# Fitting a nanobody to a Rhizobium fimbrial protein

This site on a Rhizobium fimbrial protein mixes greasy side chains with charged groups and exposed backbone. A binder must cover the nonpolar surface without stripping water from polar atoms it cannot pair with. All structures and binding changes here come from computation, not from experiment.

Target: MGQSYNLNADCTAATMPSIKLVQPPAHGSVEFVSEKILSHYPTGAPQIRCNSRKSPGVSEYYTSNSRYSGKDMYKVRVTYGEGTIKDVTVNINVRKK

Starting nanobody: QVQLVESGGGLVQAGGSLRLSCAASGISVRDSDLAWYRQDPGKQRALVARINYFGQTKYDDSVKGRFTISRDNAKNTVHLQMNSLKPEDTAVYYCNALRFADLDEYWGQGTQVTVSS

Folding the sequences together gives this model.
Amino acid sequence: MGQSYNLNADCTAATMPSIKLVQPPAHGSVEFVSEKILSHYPTGAPQIRCNSRKSPGVSEYYTSNSRYSGKDMYKVRVTYGEGTIKDVTVNINVRKK
Amino acid sequence: QVQLVESGGGLVQAGGSLRLSCAASGISVRDSDLAWYRQDPGKQRALVARINYFGQTKYDDSVKGRFTISRDNAKNTVHLQMNSLKPEDTAVYYCNALRFADLDEYWGQGTQVTVSS
């Protein structure tokens, strides 16, 4: 599960991140959920105080196809308001039950 | 102030179609997760369809293949295309928006859909 956020110093969302599923998983699905999440800004960032409370963000939830076990993967592209682009590959191991 | 105003409800015969519209003001449809809910008398509102900021959609099983949610960012509206209507689709339908910036949630006043056999 991945999480993305970009917060103002008052812990509101600064710019809505654009998240694209550029390669969907072969054996499952990914849902993007807008929800309050715990951020991880480094010491010295103006947003450090946001790390102690949940703030607006986006979570990625993977669900495997029924009865599937084994490897899967997907790729997302996150575009931030200042134009920074971040491509992330998410590798998944689905356990047998 | 945020306001959601539904329209397009009414009386229709089974097998017919309706297109519900929700006009938003004070909130951007582009920057929100949007949904349609239904409410039967004496029951809690139930999800019918939703579309998130990223364009992913989800539908209640009873409406899959018959209903389509969409948004029009230029007109700041969200729609529910209701095809192949059945009497059991009769309910009050509500527009719902979740603003991404602060996760505040907003509701319209509802529009009645009545499907006669």

Numbering runs sequentially along each chain, without an antibody scheme. Each round mutates the working design, the best nanobody so far, and is compared with it.

## CDR2 and CDR3 across the site

Round 1 changes Phe54 to Leu, Leu98 to Asp and Phe100 to Val. Phe54 rests on target Ile19, Phe32 and Val58, Leu98 grazes target Ser34, and Phe100 covers target Ala13, Met16, Ser34, Gly57 and Val58. The variant is predicted to bind more weakly. It has no reliable pose, perhaps because two rings are lost, though no mutation is isolated.

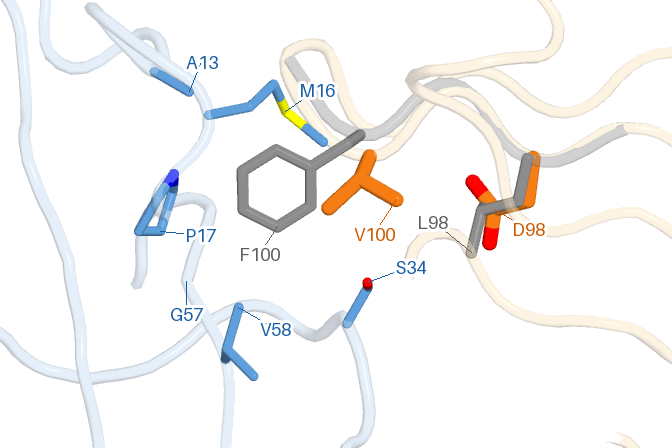
Phe100 to Val and Leu98 to Asp overlaid near target Met16 and Ser34, with old side chains gray, new ones orange and target residues blue. Each close-up shows one of several predicted models, with close polar atoms joined by dashes; the text goes by what most predictions agree on, which may be fewer bonds.

Round 2 changes Phe54 to Met alone, replacing the ring on target Ile19, Phe32 and Val58. This is expected to enhance affinity greatly and becomes the working design. Met54 touches target Ser18 and Ile19, while Tyr53 gains packing on target Pro17 and Val58 and a hydrogen bond to Pro17's backbone. Asn52 and Gln56 lose their bonds to the target backbone. Flexible methionine may let the loop settle differently.

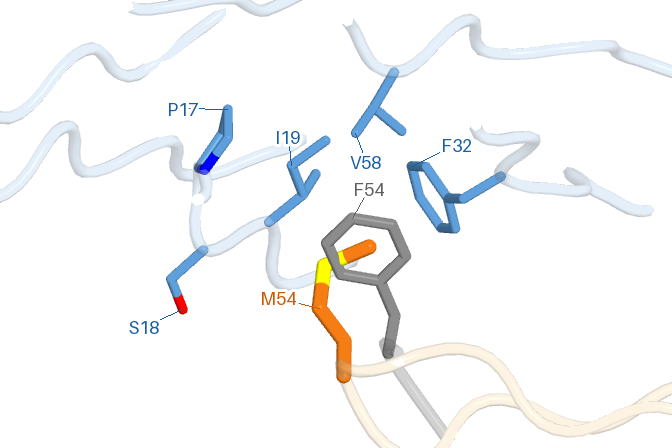
Phe54 to Met beside target Ser18, Ile19 and Phe32.

Round 3 takes Tyr53 to Phe, removing the hydroxyl from a residue that contacts target Met16, Pro17 and Val58. The result is inferior by the score. Phe53 packs against target Met16, Ile19 and Val58 without the bond to Pro17, suggesting that a ring here benefits from a polar anchor.

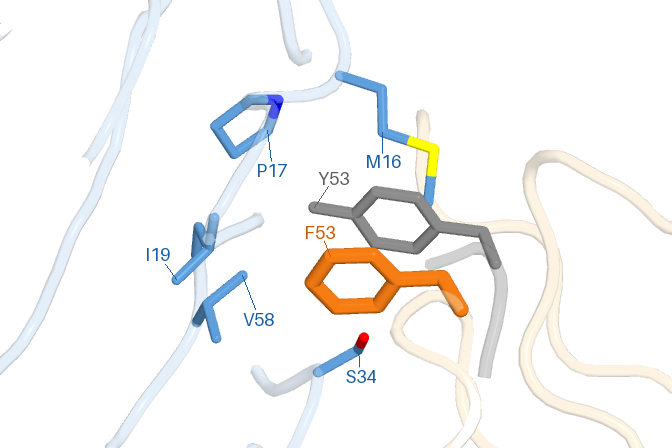
Tyr53 to Phe near target Met16, Pro17 and Val58.

Round 4 combines Arg50 to Pro, Tyr53 to Trp and Leu98 to Ile. Arg50 forms a salt bridge with target Glu31, Tyr53 bonds to target Pro17, and Leu98 brushes target Ser34. The combination is predicted to be very harmful. No dependable pose emerges. Proline could distort the binder's strand, or tryptophan could crowd the interface.

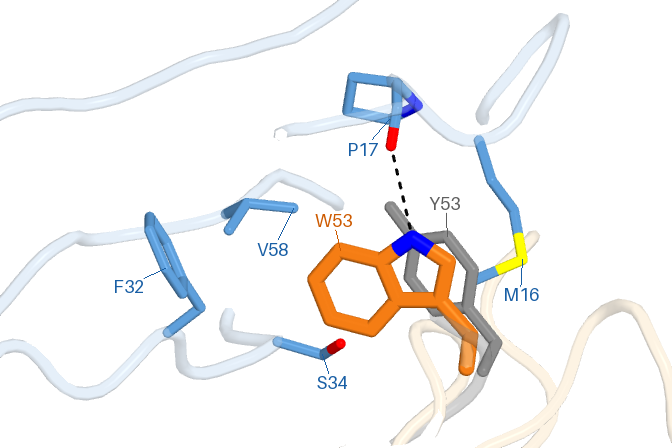
Tyr53 to Trp near target Met16, Pro17 and Phe32.

## Around the target's Ala13–Pro17 loop

Round 5 changes Ala101 to Tyr, where alanine makes a backbone-to-backbone hydrogen bond with target Ala13. The mutation is predicted to be helpful and is kept. Tyr101 lies against target Ala13, Thr15 and Met16. That added coverage probably outweighs losing the bond and Phe100's contact with target Val58.

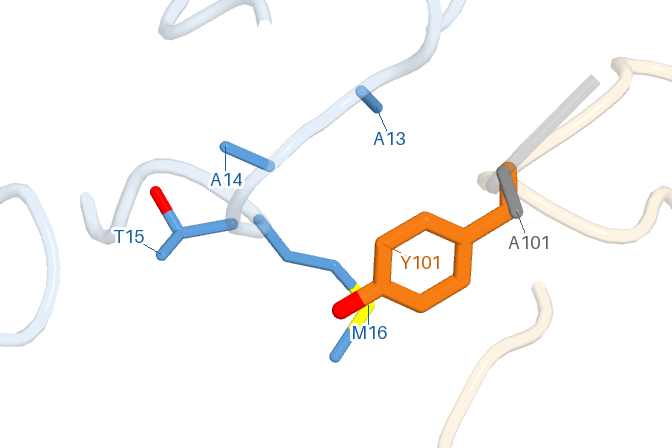
Ala101 to Tyr beside target Ala13, Thr15 and Met16.

Round 6 changes Asp33 to Thr, Tyr53 to Ala and Tyr101 to Phe. Asp33 hydrogen-bonds to target Ser34, Tyr53 contacts target Met16, Pro17 and Val58, and Tyr101 covers the loop. The variant is superior by the score, and all three mutations carry forward.

Thr33 only skims target Ser34, Ala53 touches Met16, and Phe101 retains Ala13 and Thr15. Met54 trades target Ser18 for Met16 and Phe32, Asn52 regains its bond to target Phe32's backbone, and Arg50 loses its salt bridge. Removing the ring at 53 may let CDR2 reseat, making its anchor unnecessary, but the credit cannot be divided.

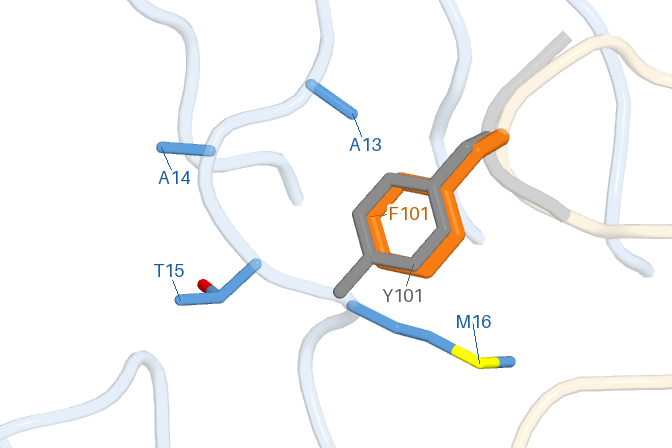
Tyr101 to Phe beside target Ala13 and Thr15.

## Where the loop meets the strands

Round 7 brings Lys58 to Asn, Leu98 to His and Phe100 to His. Lys58 pairs with target Glu31, Leu98 grazes target Ser34, and Phe100 now spans target Ala13, Met16, Pro17, Ser34, Pro56 and Gly57. Predicted binding is far weaker. The nanobody docks differently: Asn58 brushes target Val33, His98 reaches target Met1 and the Tyr62 backbone, and His100 has no stable partner. Losing the salt bridge and the nonpolar ring may both contribute.

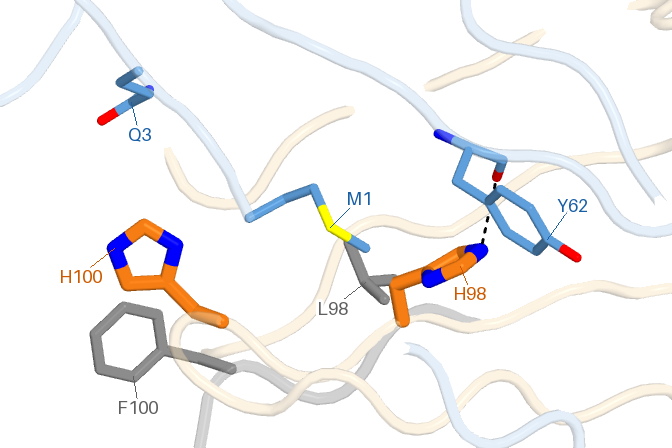
Phe100 to His and Leu98 to His, with the old binder overlaid, near target Met1, Gln3 and Tyr62.

Round 8 changes Phe100 to Ser, altering only the residue between the target's loop and strands. This is expected to reduce affinity sharply. No convincing pose is found, plausibly because a small polar side chain leaves that largely nonpolar patch uncovered.

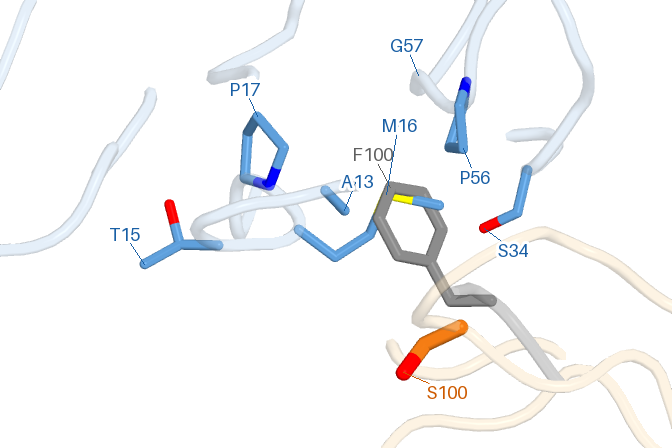
Phe100 to Ser near target Met16, Pro17 and Pro56.

Round 9 takes Leu103 to Arg. Leucine nestles against target Ser34, Glu35, Lys36 and Pro56. The variant is inferior by the score. Its pose shifts, with Arg103 touching target Ile92 and bonding backbone to backbone with target Asn93. A long, charged side chain probably fits the original niche poorly, especially beside target Lys36.

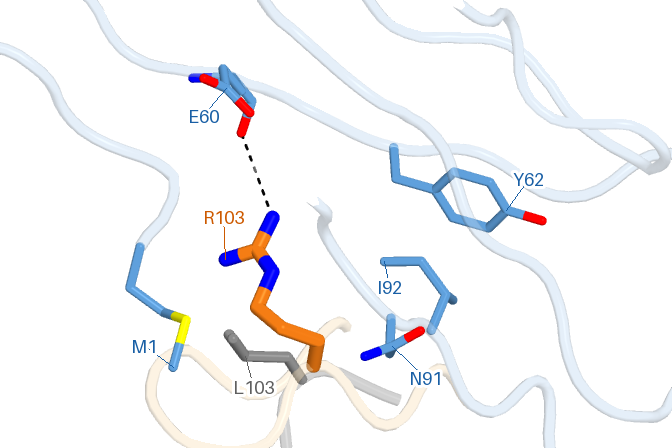
Leu103 to Arg, with the old binder overlaid, near target Tyr62, Asn91 and Ile92.

Round 10 tests Phe100 to Val by itself, replacing the ring that reaches from target Ala13 to Gly57. The mutation is predicted to be very harmful. Val100 keeps only target Met16 and Ser34, and binder Asp31, Ala53 and Met54 all lose contact with Met16. Being nonpolar seems insufficient without the ring's reach.

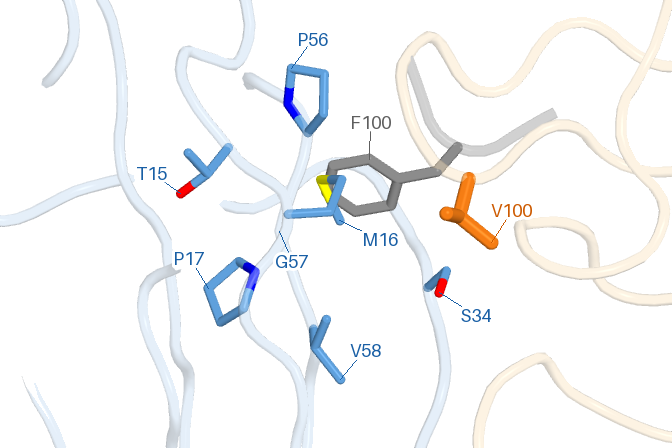
Phe100 to Val near target Met16, Ser34 and Pro56.

## The Val30–Lys36 strand and its neighbors

Round 11 changes Asn52 to Gly, Lys58 to Arg and Leu103 to Phe. The old residues respectively bond to target Phe32's backbone, pair with target Glu31 and pack beside target Lys36. The variant is far inferior by the score. It lacks a trustworthy pose, so contacts cannot show which mutation is responsible.

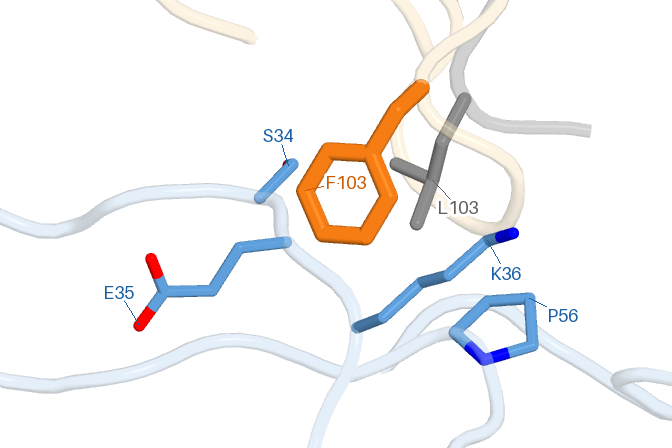
Leu103 to Phe overlaid near target Glu35, Lys36 and Pro56.

Round 12 changes Gln56 to Leu. In the working design, Gln56 again bonds to the backbone of target Val30 and Phe32, and packs against Glu31 and Phe32. The nanobody is predicted to bind much more weakly. Leu56 merely touches target Phe32. Met54 slips off target Met16, while it and Phe100 gain target Val58 and Arg50 recovers its salt bridge. These gains apparently cannot replace the amide's backbone bonds.

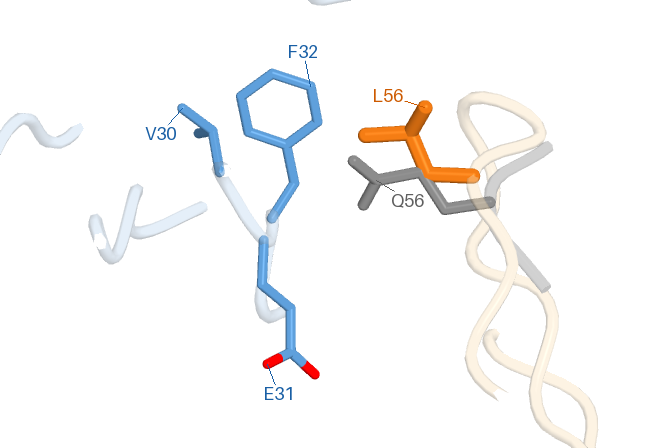
Gln56 to Leu beside target Val30, Glu31 and Phe32.

Round 13 takes Phe100 to Met, placing a flexible chain where the ring meets target Met16, Pro17 and Pro56. Expected affinity drops steeply. The pose is uncertain, and the likely lesson is that this patch needs a broad, flat surface.

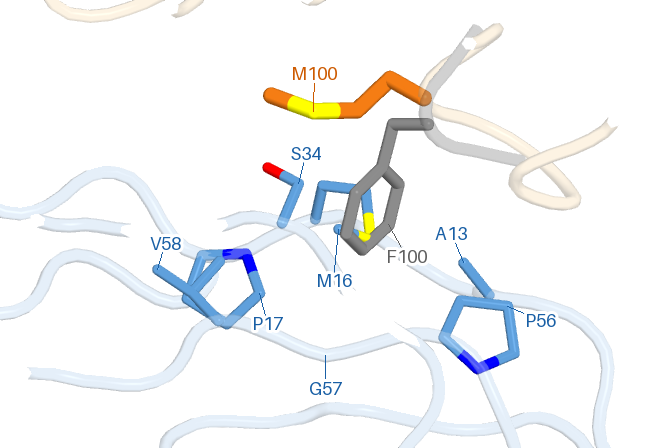
Phe100 to Met near target Met16, Pro17 and Pro56.

Round 14 combines Asn52 to Tyr, Gln56 to Leu and Phe100 to Tyr. Both amides bond to the target's strand backbone, while Phe100 bridges loop and strands. The set is predicted to be very harmful. No reliable pose results. Leu56 was already costly alone, so neither tyrosine can be judged separately.

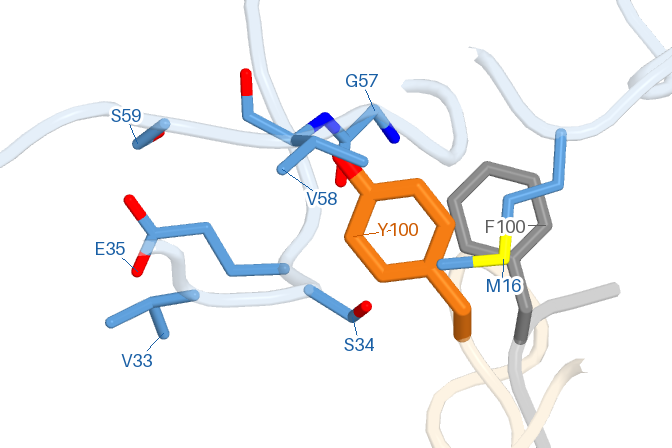
Phe100 to Tyr overlaid near target Met16, Ser34 and Val58.

Round 15 changes Asn52 to Trp, replacing the amide bonded to target Phe32's backbone. This is far inferior by the score. Without a credible pose, the reason is tentative: tryptophan may lose the bond and crowd the strand.

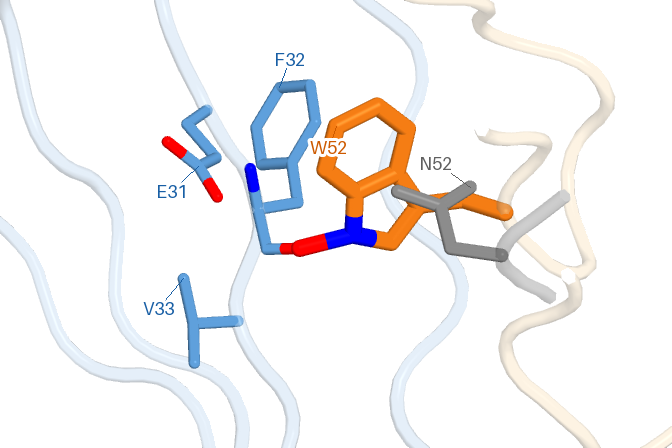
Asn52 to Trp near target Glu31, Phe32 and Val33.

Round 16 changes Leu103 to Trp, enlarging the residue against target Ser34, Glu35, Lys36 and Pro56. The mutation is expected to reduce affinity greatly. No firm pose appears, suggesting that the niche has little room for a larger side chain.

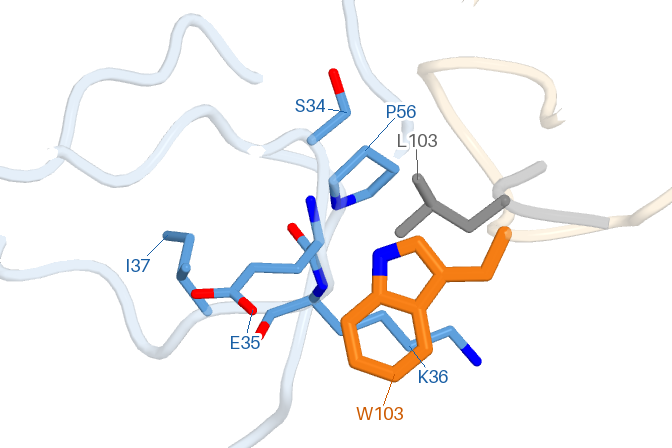
Leu103 to Trp overlaid near target Glu35, Lys36 and Pro56.

## What the target asks of a binder

The best design comes from round 6 and carries Thr33, Ala53, Met54 and Phe101. It has a confidently modelled interface and is predicted to bind far more tightly than the starting nanobody.

Final nanobody: QVQLVESGGGLVQAGGSLRLSCAASGISVRDSTLAWYRQDPGKQRALVARINAMGQTKYDDSVKGRFTISRDNAKNTVHLQMNSLKPEDTAVYYCNALRFFDLDEYWGQGTQVTVSS

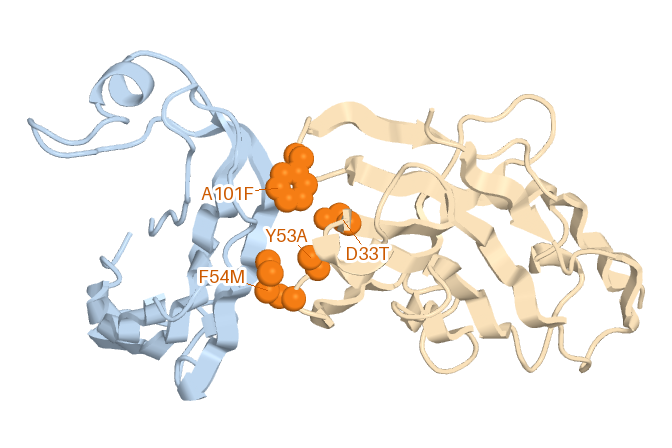
The final complex, with the target pale blue, the binder pale orange and side chains that differ from the start as orange spheres.

The predictions favor a nonpolar core: Phe100 between the target's loop and strands, flexible Met54 over target Met16, Ile19 and Phe32, an aromatic ring at 101 on the loop, and compact Leu103 beside target Pro56. Alanine suffices at 53 alongside its companion mutations.

Along the strand, they favor the amides of Asn52 and Gln56, which pair with exposed target backbone. Lys58 supplies a salt bridge to target Glu31, though its value is never tested alone. They disfavor smaller, polar or flexible replacements at 100, bulk at 52, bulk or positive charge at 103, and a purely nonpolar side chain at 56.